User: Which surface of the target does the binder cover? The target is an IstB-like ATP-binding domain-containing protein from Bacillaceae, possibly just one domain of it, and the binder is an antibody Fv.

Target sequence: MKQVIDTYCESLKLSTIQSEWRTLTKEASKDNTPYHAFLEKLLEMENQARIERSRQTLLKLARLPFRKTLDTFMTLSIFF

Starting Fv: VH: QVQLQQSGAELARPGASVKLSCKASGYTFTKYQMNWVKQRTGQGLEWIGEINTQSGNAYYNEKFKGKATLTADKSSSTAYMQLSSLTSEDSAVYFCTRGYSSTSSDADYLAYWGQGTLVTVSA VL: QAVVTQESALTTSPGETVTLTCRSSTGAVTEDNDPNWVQEKPDHLFTGLIGGTSNRLPGVPARFSGSLIGDKAALTITGAQTEDEAIYFCALDTDPDTVFGGGTKLTVL

Reply: The surface in question is a mostly helical stretch toward the target's N-terminus, though the starting Fv has no reliably placed pose. Every structure here is computed, and each substitution's effect is inferred from the modelled interface rather than measured. HC and LC mark the heavy and light chains, each numbered sequentially. Each candidate is compared with the baseline, the best design so far.

User: I'm planning to introduce HC A58S in CDR-H2 and HC Y100T in CDR-H3. What happens to binding?

Reply: Neither old residue has contacts that can be trusted. Predicted binding decreases, so the start remains the baseline. The candidate also lacks a dependable pose, leaving the cause unclear.

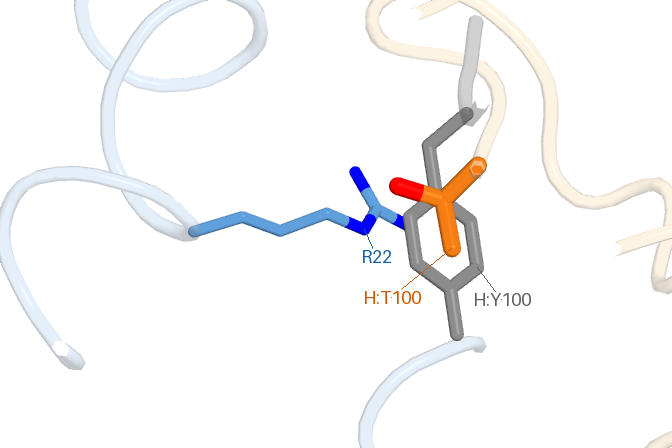
HC Y100T is shown near target Arg22, with the old side chain gray, the new one orange and target residues blue. Here and below, any dashes link polar atoms that lie close in one sampled model; the discussion ignores those that don't recur across predictions.

User: After LC D32F, in CDR-L1, does the binder attach better than before?

Reply: LC Asp32 has no established partner. The candidate is predicted to attach less well and is dropped. An aromatic ring replaces a negative charge, but the pose is too uncertain to say why that hurts.

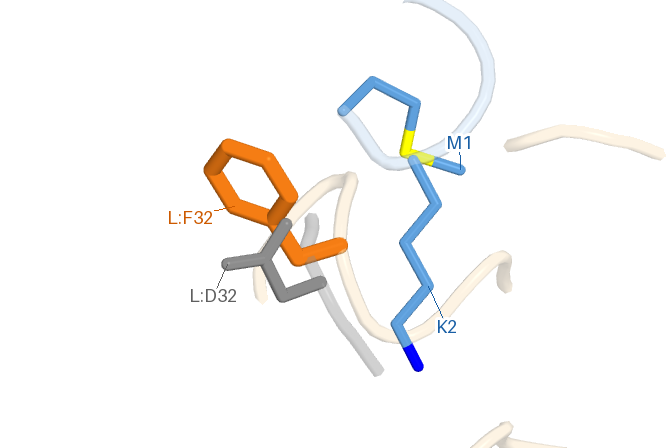
LC D32F is shown with target Met1 and Lys2.

User: Can a candidate with HC S101E in CDR-H3 and LC D93E in CDR-L3 out-bind the baseline?

Reply: What the old residues touch is unknown. The candidate falls short in the prediction, so neither substitution stays. One adds a charge and the other lengthens an acidic side chain, but no reliable contacts explain the loss.

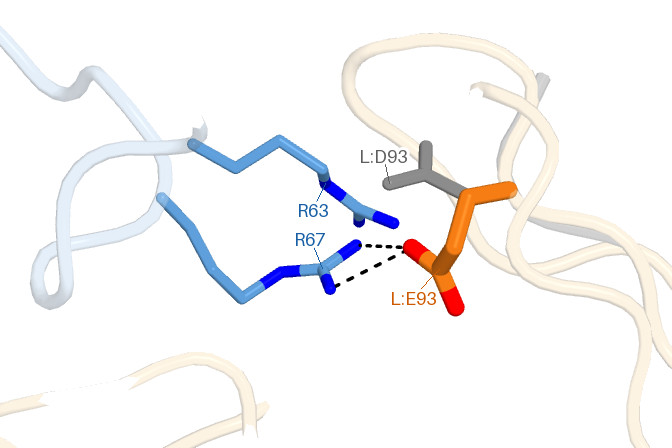
LC D93E is shown with target Arg63 and Arg67, the old binder overlaid on the new pose.

User: HC S105H, in CDR-H3: keep or toss, binding-wise?

Reply: HC Ser105 has no known contact yet. Either would do, as predicted binding is about the same, and the baseline keeps serine. The larger histidine leaves the pose unresolved.

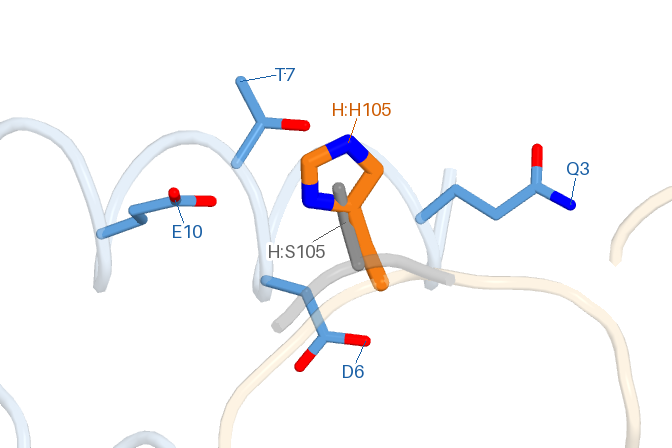
HC S105H is shown with target Gln3, Asp6, Thr7 and Glu10.

User: Tell me if HC Q33Y, in CDR-H1, compromises binding.

Reply: HC Gln33 cannot be placed against the target with confidence. The substitution strengthens predicted binding, and this candidate becomes the baseline. A credible pose now appears, with HC Tyr33 hydrogen-bonding to the backbone of target Ser19 and resting against target Thr23. A rigid ring tipped with a hydroxyl can both pack and bond, which may help settle the Fv on this helix.

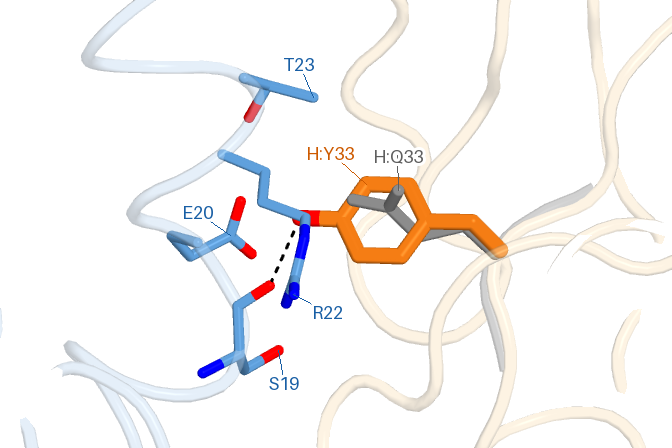
HC Q33Y is shown with target Ser19, Glu20, Arg22 and Thr23.

User: Suppose someone swaps in HC N57R, in CDR-H2. Is that an upgrade?

Reply: HC Asn57 hydrogen-bonds to target Glu20. The substitution is a predicted upgrade and joins the baseline. Arginine forms a salt bridge with Glu20 and lies along target Thr23 and Leu24. The charge pairing and added packing apparently outweigh its closeness to the like-charged target Lys41.

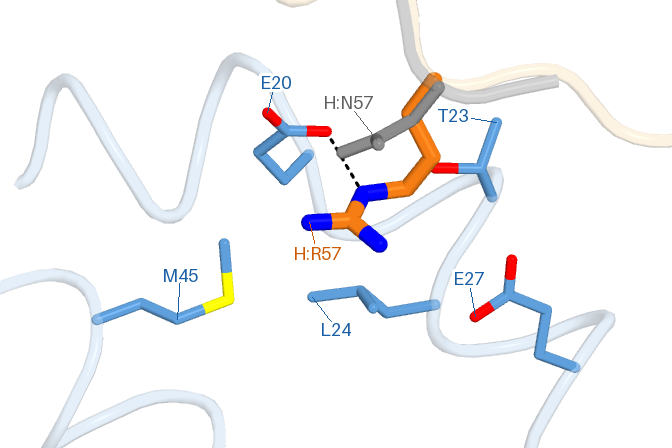
HC N57R is shown with target Glu20, Thr23, Leu24, Glu27 and Met45.

User: What happens to binding if I introduce HC Y59M, also in CDR-H2?

Reply: HC Tyr59 lies against target Lys26, Glu27 and Lys30. Modelled binding decreases, so tyrosine stays. Methionine touches the same residues, and target Lys30 even gains a hydrogen bond from the HC Tyr60 backbone and a salt bridge with LC Asp97. Those contacts don't explain the drop. Perhaps a flat ring supports these long side chains better than a flexible one does.

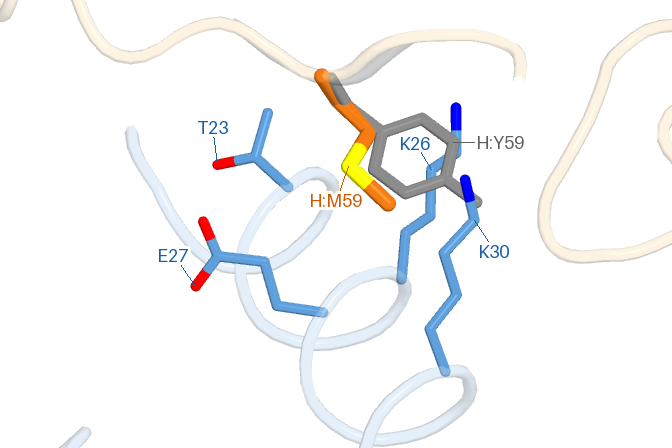
HC Y59M is shown with target Thr23, Lys26, Glu27 and Lys30.

User: With HC R57I and, in CDR-H3, HC S102L, does the binder attach better?

Reply: HC Arg57 holds the salt bridge to target Glu20, while HC Ser102 sits against target Ser19 with a backbone-to-backbone hydrogen bond. The candidate is expected to attach less well and is set aside. Isoleucine keeps only the packing on target Thr23. Leucine still touches Ser19 but loses the backbone bond, and HC Asn52 also loses a hydrogen bond to Ser19. Lost polar contacts are a plausible cause, though either substitution could be responsible.

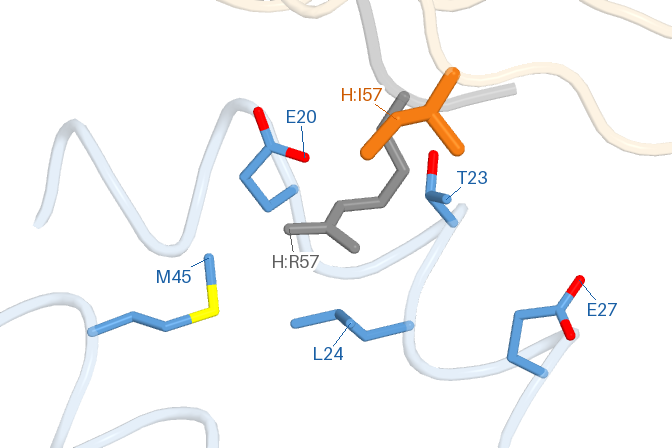
HC R57I is shown with target Glu20, Thr23, Leu24, Glu27 and Met45.

User: Can HC R57L alone out-bind the baseline?

Reply: The starting point is again arginine, paired with target Glu20 and packed on target Thr23 and Leu24. Leucine falls short in the prediction, so arginine remains. Like isoleucine, it reaches only Thr23, and new hydrogen bonds from HC Tyr33 to Thr23 and HC Ser105 to target Glu10 don't compensate. This isolated substitution suggests that the position needs arginine's charge and reach more than hydrophobic bulk.

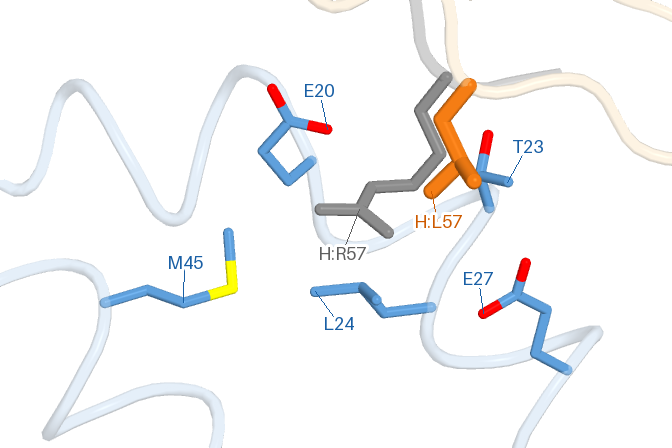
HC R57L is shown with target Glu20, Thr23, Leu24, Glu27 and Met45.

User: HC S104Q with HC S105N, both in CDR-H3: keep or toss?

Reply: HC Ser104 only grazes target Asp6, Glu10 and Gln18, and HC Ser105 rests on Asp6. Predicted binding is essentially unaffected, so the baseline stands. Glutamine remains as peripheral as serine, while asparagine keeps the Asp6 contact and adds a hydrogen bond to target Thr7. A new bond at an exposed site may do little more than replace one with water.

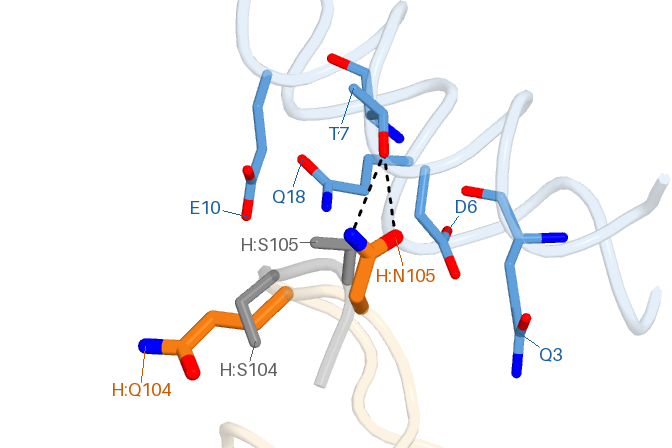
HC S105N and HC S104Q are shown with target Gln3, Asp6, Thr7, Glu10 and Gln18.

User: Tell me whether HC Y33I with HC S104T compromises binding.

Reply: In this baseline HC Tyr33 bonds to the target Ser19 backbone and packs on target Arg22 and Thr23, while HC Ser104 is at the fringe. Modelled binding is compromised, and both substitutions are discarded. Isoleucine, whose side chain cannot hydrogen-bond, retains only the Arg22 contact. Threonine brushes the same residues as serine, so losing the tyrosine is the likelier cause, though it is not isolated.

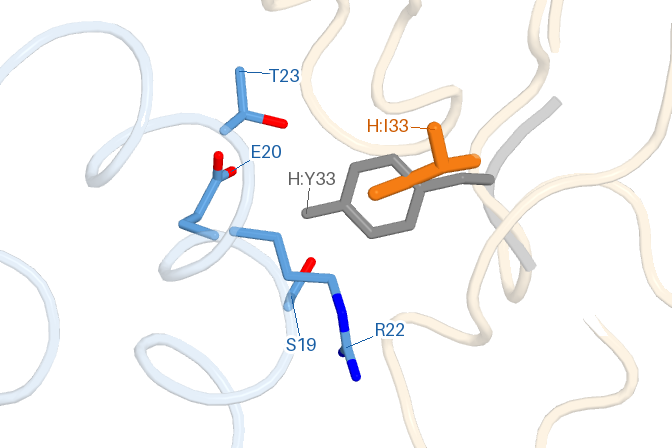
HC Y33I is shown with target Ser19, Glu20, Arg22 and Thr23.

User: Would swapping in HC S105A and HC A107Y, both in CDR-H3, be an upgrade?

Reply: HC Ser105 rests on target Asp6, and HC Ala107 scarcely reaches target Gln3. The pair is a predicted upgrade and is carried forward. HC Ala105 hydrogen-bonds through its backbone to target Glu10, and HC Tyr107 packs against Gln3. The ring may fill space that alanine leaves empty, while the small residue may let the loop sit closer. The credit belongs to the pair.

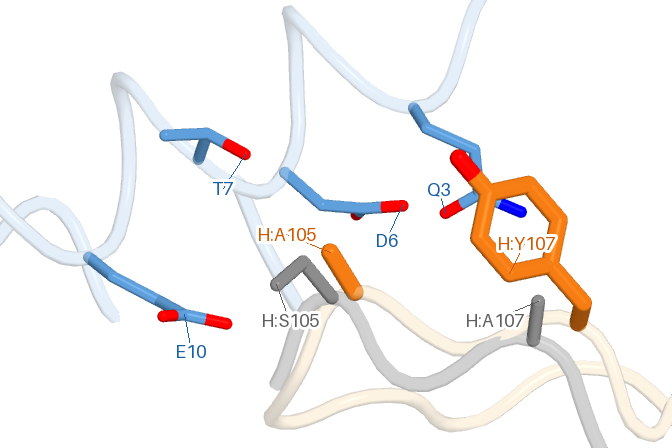
HC S105A and HC A107Y are shown with target Gln3, Asp6, Thr7 and Glu10.

User: I'm planning to introduce HC A58T and HC Y100H. What happens to binding?

Reply: HC Ala58 skims target Thr23 and Glu27, and HC Tyr100 packs on target Arg22. Predicted binding increases, and both enter the baseline. Threonine makes only glancing contact with Glu27, while histidine keeps the Arg22 packing and adds a hydrogen bond to it. HC Arg57 also gains packing on target Glu20 and HC Tyr107 on target Met1, although the HC Thr103 backbone loses its bond to target Gln18.

Neutral histidine offers both a ring and an acceptor for arginine. That could fit the earlier predicted loss with ringless threonine at position 100, but both candidates also change position 58, and the earlier one has no reliable pose.

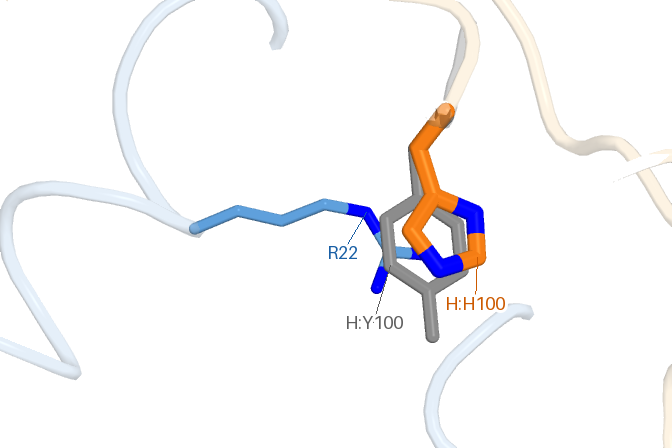
HC Y100H is shown with target Arg22.

User: After HC Y33S and, in CDR-L1, LC D34E, does the binder attach better?

Reply: HC Tyr33 bonds to the target Ser19 backbone and packs on target Thr23, while LC Asp34 only brushes target Gln3. The candidate is predicted to attach about as before, so neither is adopted. Serine makes no lasting target contact. The longer glutamate, however, forms salt bridges with target Lys2 and Arg22 and a hydrogen bond to Gln3. A light-chain gain may be cancelling a heavy-chain loss, so the tie does not show that tyrosine is dispensable.

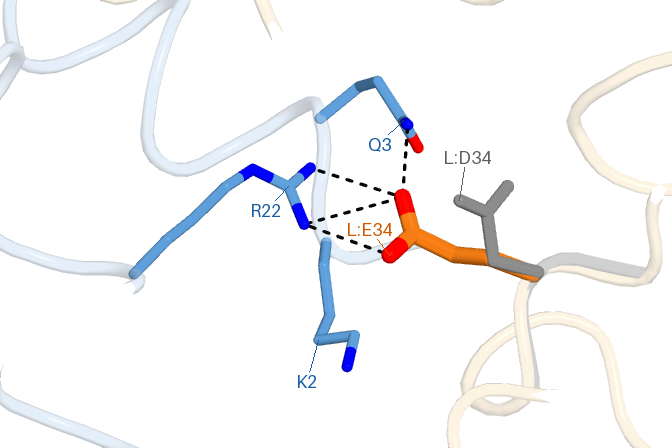
LC D34E is shown with target Lys2, Gln3 and Arg22.

User: Can a candidate with HC Y33W and HC Y107F out-bind the baseline?

Reply: HC Tyr33 engages target Ser19 and Thr23, and HC Tyr107 packs on target Met1 and Gln3. The candidate falls far short in the prediction and is dropped. Tryptophan preserves the backbone bond and Thr23 packing and also touches target Glu20, while phenylalanine keeps Gln3 but loses Met1. Elsewhere, HC Trp47 and HC Glu50 stop packing on target Lys26, and HC Arg57 on Thr23. The bulkier ring may disturb its neighbors, or the missing hydroxyl at 107 may matter. The contacts do not clearly account for so large a drop.

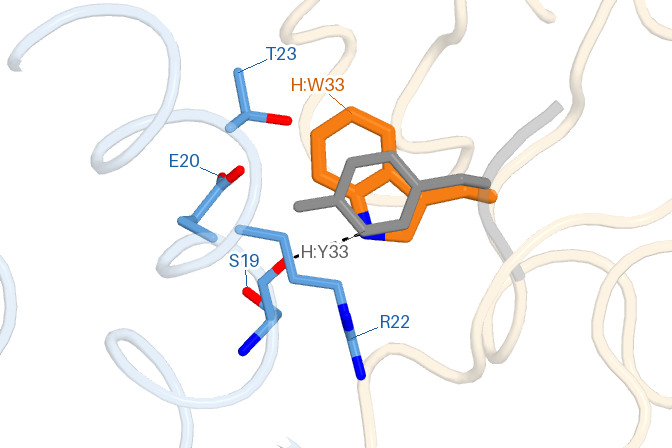
HC Y33W is shown with target Ser19, Glu20, Arg22 and Thr23.

User: Which design is best overall, and what does this target want from a binder?

Reply: The best carries HC Q33Y, N57R, A58T, Y100H, S105A and A107Y, with the LC unchanged. It is predicted to bind far better than the start, with a confidently modelled interface.

Final Fv: VH: QVQLQQSGAELARPGASVKLSCKASGYTFTKYYMNWVKQRTGQGLEWIGEINTQSGRTYYNEKFKGKATLTADKSSSTAYMQLSSLTSEDSAVYFCTRGHSSTSADYDYLAYWGQGTLVTVSA VL: QAVVTQESALTTSPGETVTLTCRSSTGAVTEDNDPNWVQEKPDHLFTGLIGGTSNRLPGVPARFSGSLIGDKAALTITGAQTEDEAIYFCALDTDPDTVFGGGTKLTVL

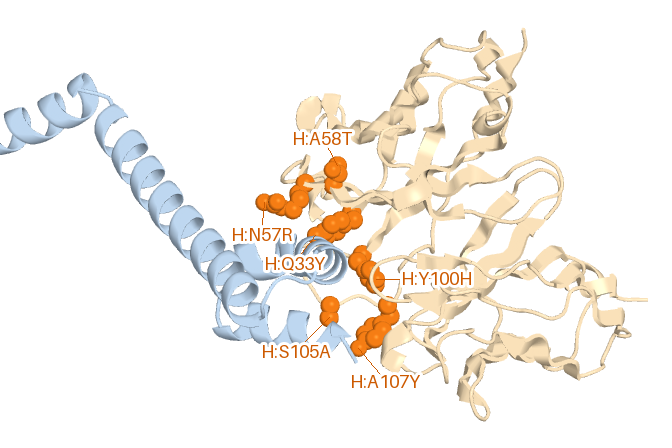
The final complex is shown with the target pale blue, the binder pale orange and side chains that differ from the start as orange spheres.

The predictions favor a binder that follows the target helix from Ser19 to Lys30 with rings and matched charges. The best-supported choices, each tested alone, are tyrosine at HC 33 by target Ser19 and Thr23, arginine at HC 57 opposite target Glu20, and tyrosine at HC 59 across target Lys26, Glu27 and Lys30. Unchanged acidic residues add modelled salt bridges: HC Glu50 to target Lys26, HC Glu62 to target Lys30, and LC Asp93 to target Lys2.

In CDR-H3, with evidence only from paired substitutions, the predictions favor histidine at 100 against target Arg22, serine at 102 by target Ser19, alanine at 105 near target Glu10, and tyrosine at 107 over target Met1 and Gln3. Glutamate at LC 34 is a possibility, untested alone.

They disfavor aliphatic replacements at HC 57 and methionine at HC 59. Isoleucine or tryptophan at HC 33 and phenylalanine at HC 107 also appear only in weaker predicted binders, though always alongside another substitution.